Reading mutations in a nanobody against Rpo11

The target is the archaeal DNA-directed RNA polymerase subunit Rpo11.

Target sequence: MDGINVIKNESKELILEFEDGDTTIPDMIAAELSGNDDVVFTGVTKDHPETGKPQLIIKTNKKKAAETLEKALEALDEKIAEIKKGINAKQ

Starting nanobody, numbered sequentially rather than by an antibody scheme: QLQLVETGGGLVKPGGSLRLSCVVSGFTGSGLWVAWVRQAPGKELEWVSSILVSWSLKYYEDSVKGRFTISTDNAKNTLYLQMSSLKPEDTAVYYCARELGMFGPLDYWGQGTQVTVSS

Predicted starting complex, target first:
């Protein structure tokens, strides 16, 4: 992953821009966040569909947006670890 | 016990390059964030770059974007700060430190390594 830019960093709102134009990682994060009841809004947007950098938007109700992102990344880490175990077990 | 050790500092001419290393030992768990920060003589600490090691999720202070690259070698428990197009303004003691969560406080620090950019 080429890196991120922090566009907004407020207690209940975090906006991250991804230098890579590929939306795979931010979409995975947004999908995980969507299952969190404290998340008021999450999504991935681009200013320009072909040339824009994707922005992940996280808005929370009670908890800090940055902490909520951390929990989503931890949950994704666990899911990825389970997938790797399944692949290795096929050998 | 978590320990961080910086190496790789030195004297370099403007426009030159230098790679700093941060060896991390004693970390157990998940979600390790490491920051590079620097302090020029008589100035406040300045955040340079951060990385979430497990995701290789990294971001940079504006003045170093395009010139500095943070990376990891997990086999050696080592992080790197590759610095290029160095300027006299980059002269500082560089520290690596554990960041408690994204944008969190720094609680474990290395001893620092001196980088001097001079003609």
């Amino acid at each position: 992953m080429d890196g991120i830019n922090v566009i907004k960093n407020e207690s209940k709102e975090l906006i991250l821009e991804f230098e890579d134009g590929d939306t795979t990682i931010p979409d995975m994060i947004a999908a995980e966040l969507s299952g969190n009841d404290d998340v008021v809004f999450t999504g991935v947007t681009k200013d320009h569909p072909e040339t824009g950098k994707p922005q992940l938007i996280i808005k929370t109700n009670k908890k800090k947006a940055a902490e909520t992102l951390e929990k989503a990344l931890e949950a994704l880490d666990e899911k990825i670890a389970e997938i790797k175990k399944g692949i290795n077990a096929k050998q | 016990q978590l320990q961080l050790v910086e190496t790789g500092g030195g004297l370099v001419k403007p426009g030159g390059s230098l790679r700093l290393s941060c060896v991390v030992s004693g970390f157990t768990g998940s979600g390790l964030w490491v920051a590079w920060v620097r302090q020029a003589p008589g100035k406040e600490l300045e955040w340079v770059s951060s990385i979430l090691v497990s995701w290789s999720l990294k971001y940079y202070e504006d003045s170093v974007k395009g010139r500095f690259t943070i990376s990891t070698d997990n086999a050696k428990n080592t992080l790197y700060l590759q610095m290029s197009s160095l300027k006299p303004e980059d002269t500082a003691v560089y520290y690596c430190a554990r960041e408690l969560g994204m944008f969190g406080p720094l609680d474990y620090w290395g001893q620092g390594t001196q980088v001097t950019v001079s003609s």

None of these binders has been made or tested, so every structure and outcome is a prediction.

Problem. Arginine goes in place of the binder's Ser54, a CDR2 residue that grazes target Asp77, and leucine in place of Met102, a CDR3 residue that touches target Leu16 and bonds through its backbone to Glu70. Does predicted binding drop?

Solution. Yes, it drops sharply, and the starting design remains the running best. No reliable bound arrangement emerges, so there are no contacts to show which mutation is responsible.

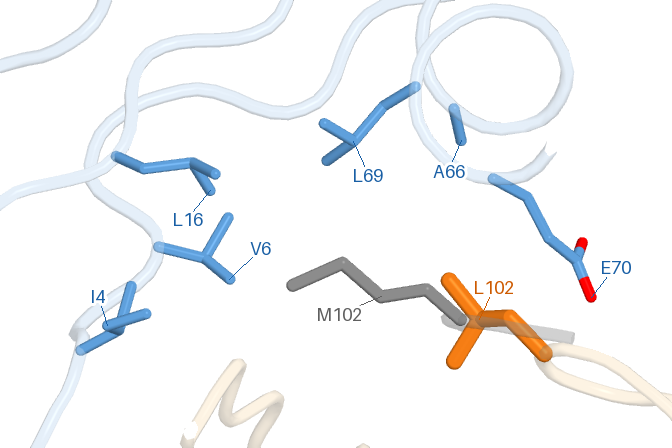
Leucine (new, orange) in place of Met102 (old, gray), with target residues in blue, including Leu16, Ala66 and Glu70. Throughout, dashed lines are the polar contacts of just the one model drawn; the discussion ignores those that don't recur across predictions.

Problem. What verdict would you give arginine in place of Gly31 in CDR1, with glutamine in place of Glu99 in CDR3? Neither old residue keeps in touch with the target.

Solution. Favourable; predicted binding goes up, and both mutations enter the running best. Arg31 forms a salt bridge with target Glu70 and lies against Glu74 and Asp77, while Gln99 makes no lasting contact. A long side chain reaching this acidic helix plausibly helps, though neither mutation is tried alone.

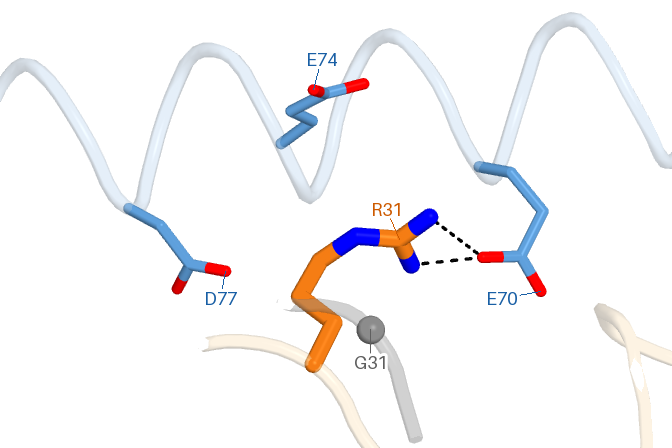
Arginine in place of Gly31, with target Glu70, Glu74 and Asp77.

Problem. In CDR3, Gly101 brushes target Glu70 and Met102 rests against target Leu16. Does alanine in place of Gly101, with isoleucine in place of Met102, strengthen binding?

Solution. No, predicted binding stays about the same, and neither is kept. Ala101 meets target Glu70, and Ile102 touches target Ala66 instead of Leu16, preserving the backbone bond. Binder Arg31 gains some packing while Trp33 and Tyr59 lose some, so the changes may cancel.

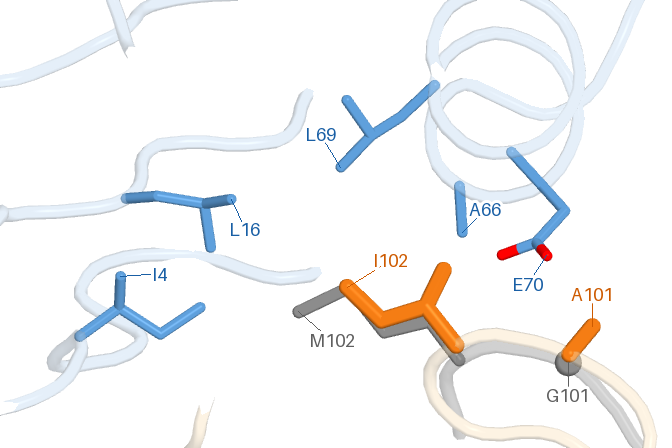
Alanine and isoleucine in place of Gly101 and Met102, with target Leu16, Ala66 and Glu70.

Problem. Leu106 in CDR3 has no regular contact with the target. Phenylalanine in its place: good idea or bad idea for binding?

Solution. Neither, really. Modelled binding holds steady, and leucine stays. The ring finds no partner either, probably because it sits too far from the target.

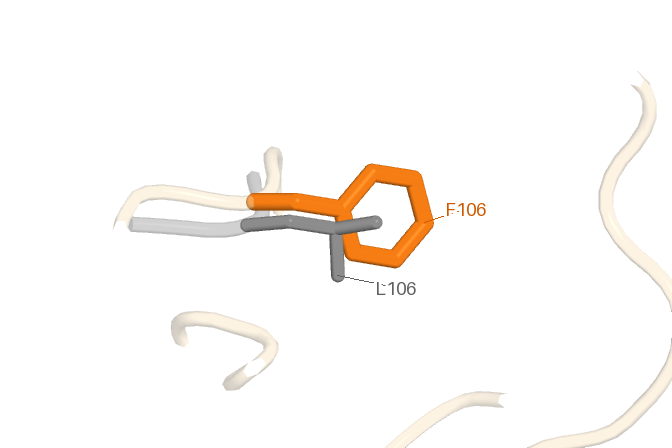
Phenylalanine in place of Leu106, with no target residue near enough to draw.

Problem. Trp55 in CDR2 touches target Ile25, Met28, Leu73 and Leu76 and hydrogen-bonds to Asp77. Phe103 in CDR3 covers target Val6, Asn9, Leu14 and Ala66. Judge arginine in place of Trp55 with asparagine in place of Phe103: does binding drop?

Solution. Yes, it is predicted to drop steeply, and the variant is discarded. No credible complex forms. Putting a charge among nonpolar helix residues could be costly, but the pair cannot reveal what either mutation does alone.

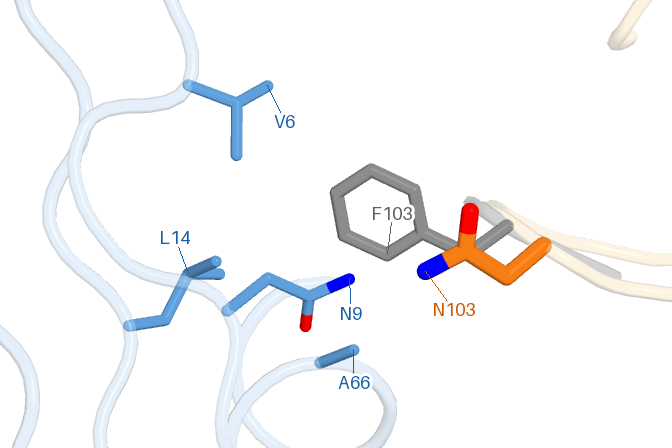
Asparagine in place of Phe103, laid onto the earlier design's pose, with target Val6, Asn9, Leu14 and Ala66.

Problem. Trp33 in CDR1 leans on target Glu70 and hydrogen-bonds to it, while binder Met102 contacts target Leu16 and Glu70. What is your verdict on lysine in place of Trp33 with leucine in place of Met102?

Solution. Unfavourable; computed binding goes far down, and neither is kept. The binder has no dependable placement. Both variants carrying Leu102 have fared badly, which casts suspicion on it, but each includes another mutation.

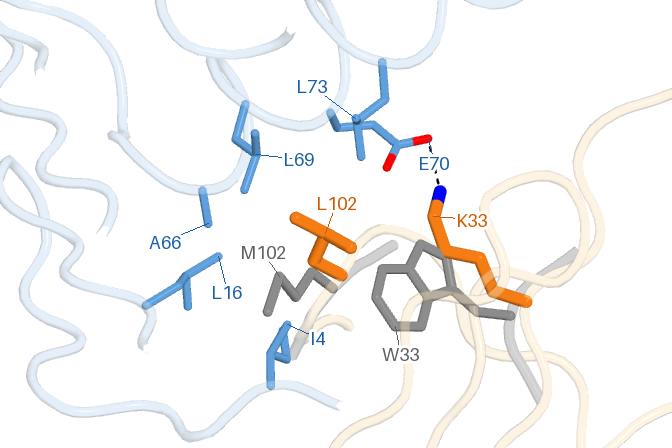
Lysine and leucine in place of Trp33 and Met102, with target Leu16, Glu70 and Leu73.

Problem. Binder Trp55 lies against the target's helices, and Lys58 in CDR2 touches target Asp2 and Gly3 while pairing backbones with Ile4. Does asparagine in place of each strengthen binding?

Solution. No, predicted binding gets much weaker, and the running best stands. Without a trustworthy complex the cause is uncertain, although a small polar residue seems a poor substitute for tryptophan's broad ring.

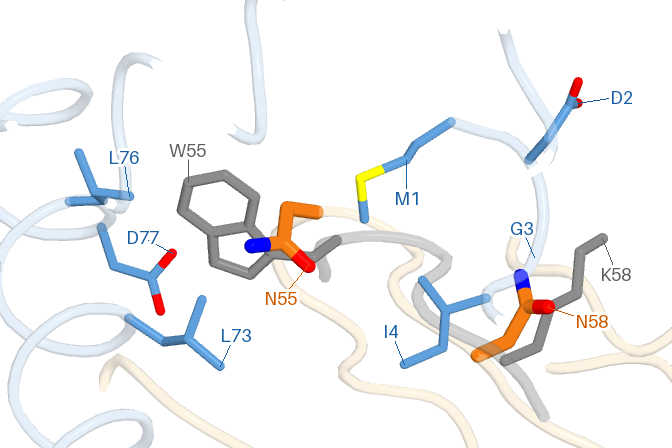
Asparagines in place of Trp55 and Lys58, with target Asp2, Gly3, Ile4, Leu73, Leu76 and Asp77.

Problem. Now take asparagine in place of binder Phe103 alone, where the ring meets target Val6, Asn9, Leu14 and Ala66. Good idea or bad idea?

Solution. Good idea; predicted affinity rises greatly, and this becomes the running best. Asn103 hydrogen-bonds to target Asn9, and the binder shifts. Its Ser56 now pairs backbones with target Ile4, its Leu57 reaches Val6, and its Trp55 trades Ile25 and Met28 for Met1. The smaller polar side chain apparently lets CDR2 settle along the target's strand. This also points to Arg55 as the trouble in the earlier pairing.

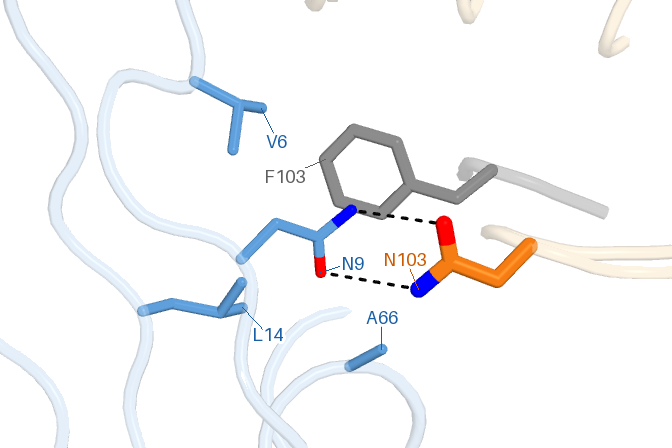
Asparagine in place of Phe103, with target Val6, Asn9, Leu14 and Ala66.

Problem. Judge tyrosine in place of binder Trp33, whose ring presses against target Glu70 and hydrogen-bonds to it. Does binding drop?

Solution. Yes, modelled binding drops, so tryptophan stays. Tyr33 keeps both interactions, but binder Arg31 loses its salt bridge to Glu70, and binder Lys58 and Met102 lose packing against target Asn5 and Val6, respectively. The larger ring may help position the surrounding interface.

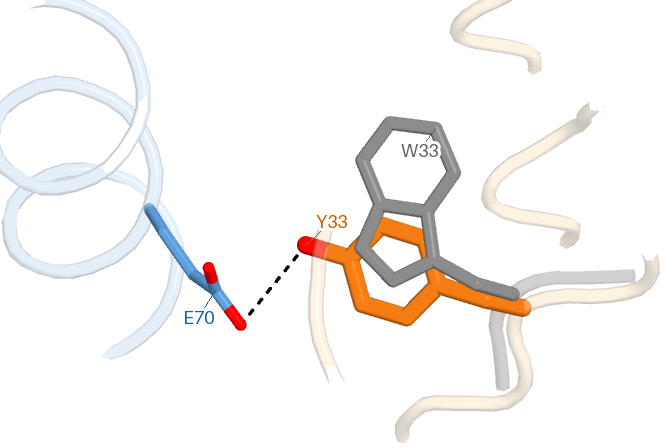
Tyrosine in place of Trp33, with target Glu70.

Problem. Binder Lys58 now pairs backbones with target Ile4 and Val6, touches Asn5 and forms a salt bridge with Glu19. What verdict would you give leucine in its place?

Solution. Unfavourable; predicted binding goes down, and lysine is retained. Leu58 preserves the backbone bonds but loses the contacts with target Asn5 and Glu19. Lysine's reach and charge therefore seem to add something beyond the strand pairing.

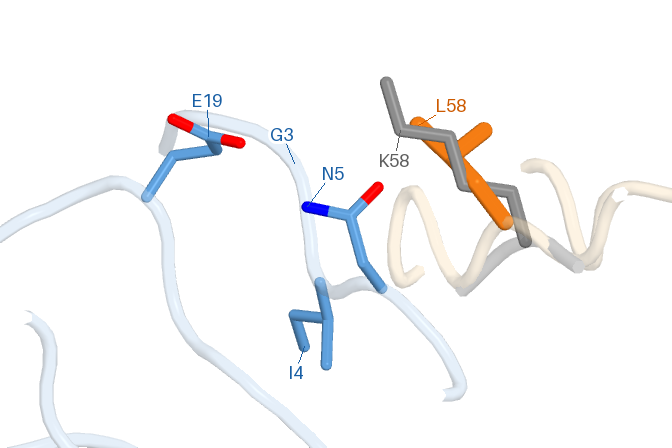
Leucine in place of Lys58, with target Gly3, Ile4, Asn5 and Glu19.

Problem. Binder Met102 now touches target Val6, Leu14, Ala66 and Glu70, and binder Asn103 bonds to target Asn9. Does leucine in place of Met102, with phenylalanine in place of Asn103, strengthen binding?

Solution. No, computed binding gets far weaker, and both are rejected. Leu102 meets target Ala66 and Leu69 and keeps the backbone bond to Glu70, while Phe103 recovers its former partners. Binder Ser56 and Leu57 lose the strand contacts they had gained. Restoring phenylalanine probably undoes that fit, leaving leucine's share unclear.

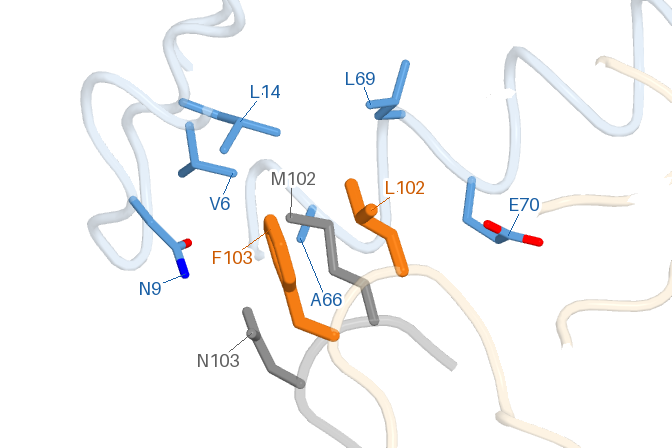
Leucine and phenylalanine in place of Met102 and Asn103, with target Val6, Asn9, Ala66 and Leu69.

Problem. Leucine in place of binder Asn103, the hydrogen-bond partner of target Asn9: good idea or bad idea?

Solution. Bad idea; predicted binding drops heavily, and asparagine stays. Leu103 only skims target Val6, Asn9, Leu14 and Ala66. The binder moves, and its Ser56 loses the backbone bond to target Ile4. Since leucine is fairly close to asparagine in size, the polar amide seems to matter beyond simply removing a ring.

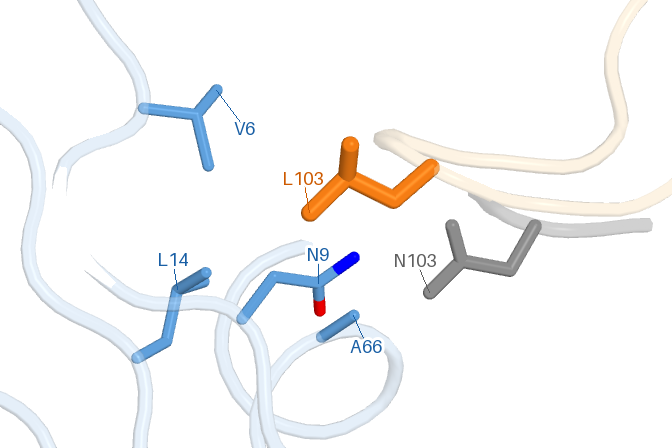
Leucine in place of Asn103, with target Val6, Asn9, Leu14 and Ala66.

Problem. Leu57 in CDR2 nestles against target Ile4, Val6 and Leu16. Judge the variant with aspartate in its place: does binding drop?

Solution. Yes, the prediction is a large drop, and leucine remains. No convincing docking emerges. A likely reason is that a carboxylate would have to shed water here without finding a polar partner among these side chains.

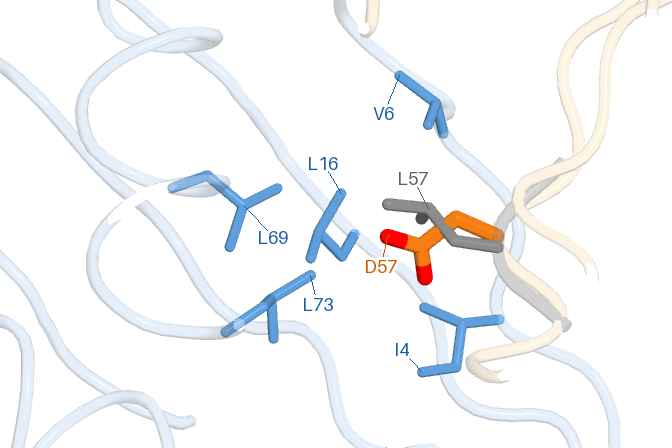
Aspartate in place of Leu57, laid onto the earlier design's pose, with target Ile4, Val6 and Leu16.

Problem. What verdict would you give tryptophan in place of binder Leu57, facing the same target Ile4, Val6 and Leu16?

Solution. Unfavourable; expected binding falls a long way, and the running best is unchanged. Trp57 touches target Met1, Ile4, Leu16, Phe18, Ile29 and Leu73, but no longer Val6. Binder Trp55 changes partners, and Trp33 and Lys58 lose packing. The bulky ring seems to win its contacts by disturbing the fit elsewhere.

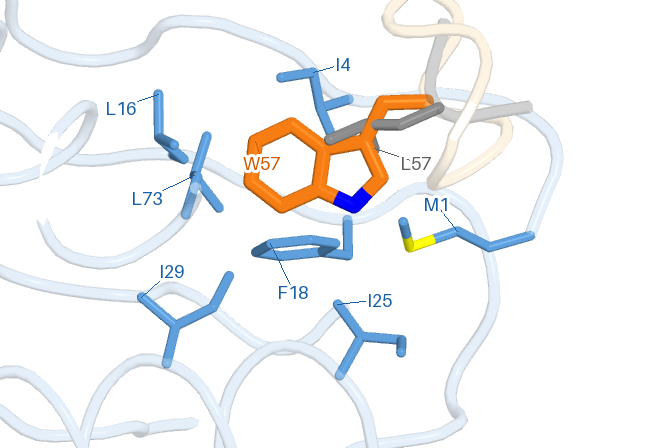
Tryptophan in place of Leu57, the old binder laid onto the new pose, with target Ile4, Leu16, Phe18 and Leu73.

Problem. Binder Arg31 forms salt bridges with target Glu70 and Glu74. Does methionine in its place strengthen binding?

Solution. No, predicted binding stays about the same, and arginine is kept. Met31 lies along target Glu70, Leu73 and Glu74. Packing apparently makes up for the salt bridges, suggesting that a long side chain can serve here without a charge.

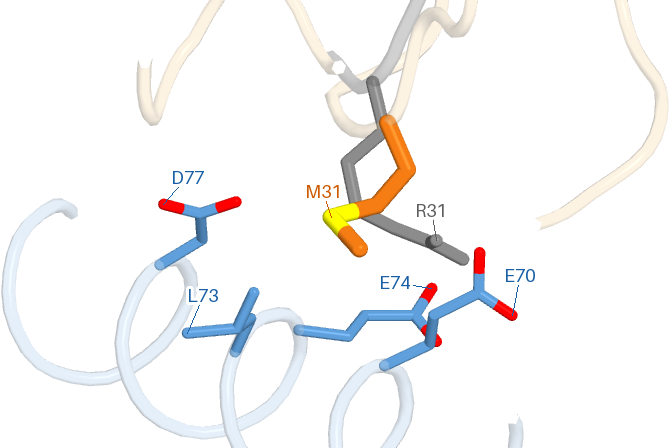
Methionine in place of Arg31, with target Glu70, Leu73, Glu74 and Asp77.

Problem. Binder Asn103 hydrogen-bonds to target Asn9. Is tyrosine in its place a good idea or a bad one?

Solution. A bad one; modelled binding drops, and the mutation is set aside. Tyr103 touches target Asn9 and Ala66 without the hydrogen bond, and binder Leu57 and Met102 both lose target Val6. Despite its hydroxyl, tyrosine probably has the wrong shape to stand in for the short amide.

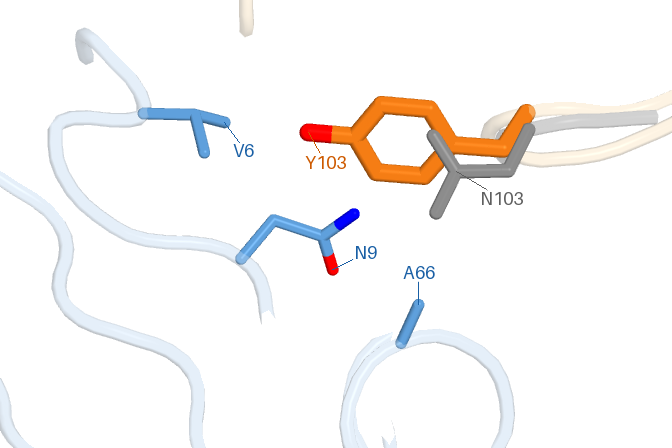
Tyrosine in place of Asn103, with target Val6, Asn9 and Ala66.

Problem. Binder Arg31 pairs with target Glu70 and Glu74, and Leu52 in CDR2 just reaches target Leu73. Judge asparagine in place of Arg31 with tyrosine in place of Leu52: does binding drop?

Solution. Yes, predicted binding drops, and neither is carried forward. Tyr52 settles against target Leu73, but Asn31 only brushes Glu74, and binder Trp33 loses its packing against target Glu70. Lost reach at position 31 is a plausible cause, though tyrosine may contribute.

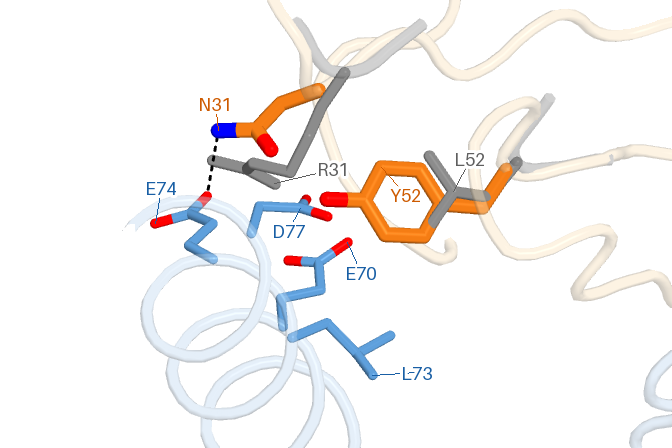
Asparagine and tyrosine in place of Arg31 and Leu52, with target Glu70, Leu73, Glu74 and Asp77.

Problem. Binder Trp55 contacts target Met1, Ile29, Leu73, Leu76 and Asp77, while binder Met102 spans target Val6, Leu14, Ala66 and Glu70. What is your verdict on methionine in place of Trp55 with lysine in place of Met102?

Solution. Unfavourable; computed binding plunges, and the running best stands. The complex cannot be placed with any certainty. Losing the ring and bringing a charge into a largely nonpolar site could each hurt, and their effects cannot be separated.

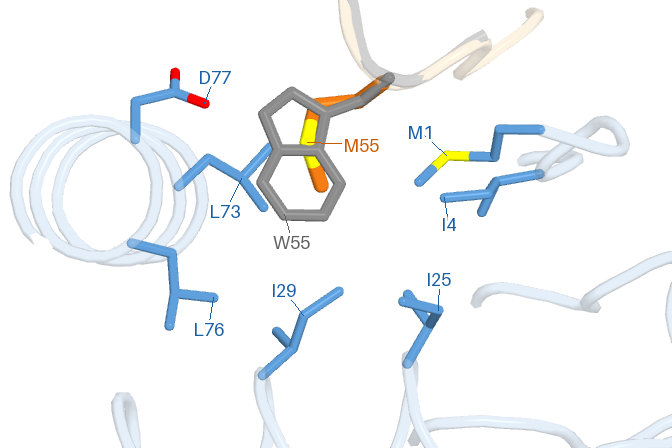
Methionine in place of Trp55, laid onto the earlier design's pose, with target Met1, Ile29, Leu73, Leu76 and Asp77.

Problem. Does tyrosine in place of binder Leu57, which sits against target Ile4, Val6 and Leu16, strengthen binding?

Solution. No, predicted binding gets far weaker, and leucine stays. No reliable bound structure emerges. Taken with aspartate and tryptophan, this suggests that the site needs a side chain both nonpolar and compact.

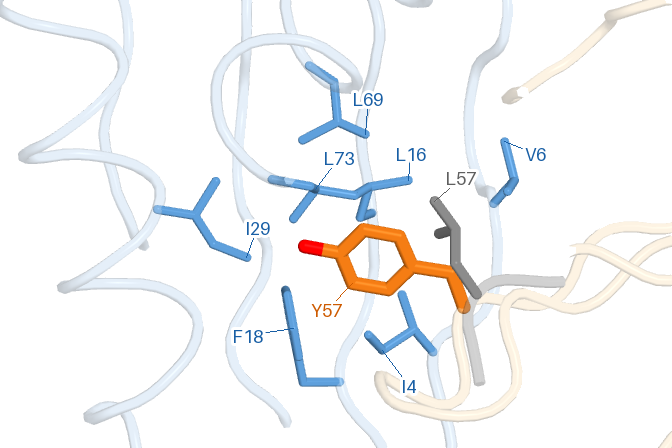
Tyrosine in place of Leu57, with target Ile4, Val6, Leu16 and Phe18.

The best design overall carries arginine in place of Gly31, glutamine in place of Glu99 and asparagine in place of Phe103. It is predicted to bind far better than the start, with a confidently modelled interface.

Final sequence: QLQLVETGGGLVKPGGSLRLSCVVSGFTGSRLWVAWVRQAPGKELEWVSSILVSWSLKYYEDSVKGRFTISTDNAKNTLYLQMSSLKPEDTAVYYCARQLGMNGPLDYWGQGTQVTVSS

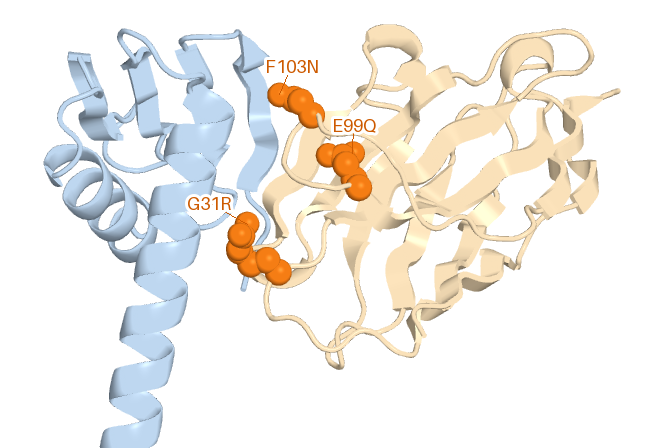
The whole final complex, with the target pale blue, the binder pale orange and the side chains that differ from the start as orange spheres.

The predictions favour a binder that holds both the target's strand at Ile4 to Val6 and its helix at Ala66 to Asp77. Along the strand, they favour backbone pairing from binder Ser56 and Lys58, with Tyr59 against target Val6, a compact leucine at binder position 57, and a lysine side chain reaching target Glu19. Along the helix, they favour tryptophan at binder position 33 and a long side chain, arginine or methionine, at 31.

Binder Trp55 and Met102 cover nonpolar patches and look worth keeping, although they are only changed alongside other residues, and isoleucine at 102 is tolerated in one pairing. The clearest predicted gain comes from a small amide at binder position 103 that bonds to target Asn9. The predictions argue against aromatic or greasy residues at 103, against aspartate or large rings at 57, and against adding local contacts at the expense of the fit along the strand.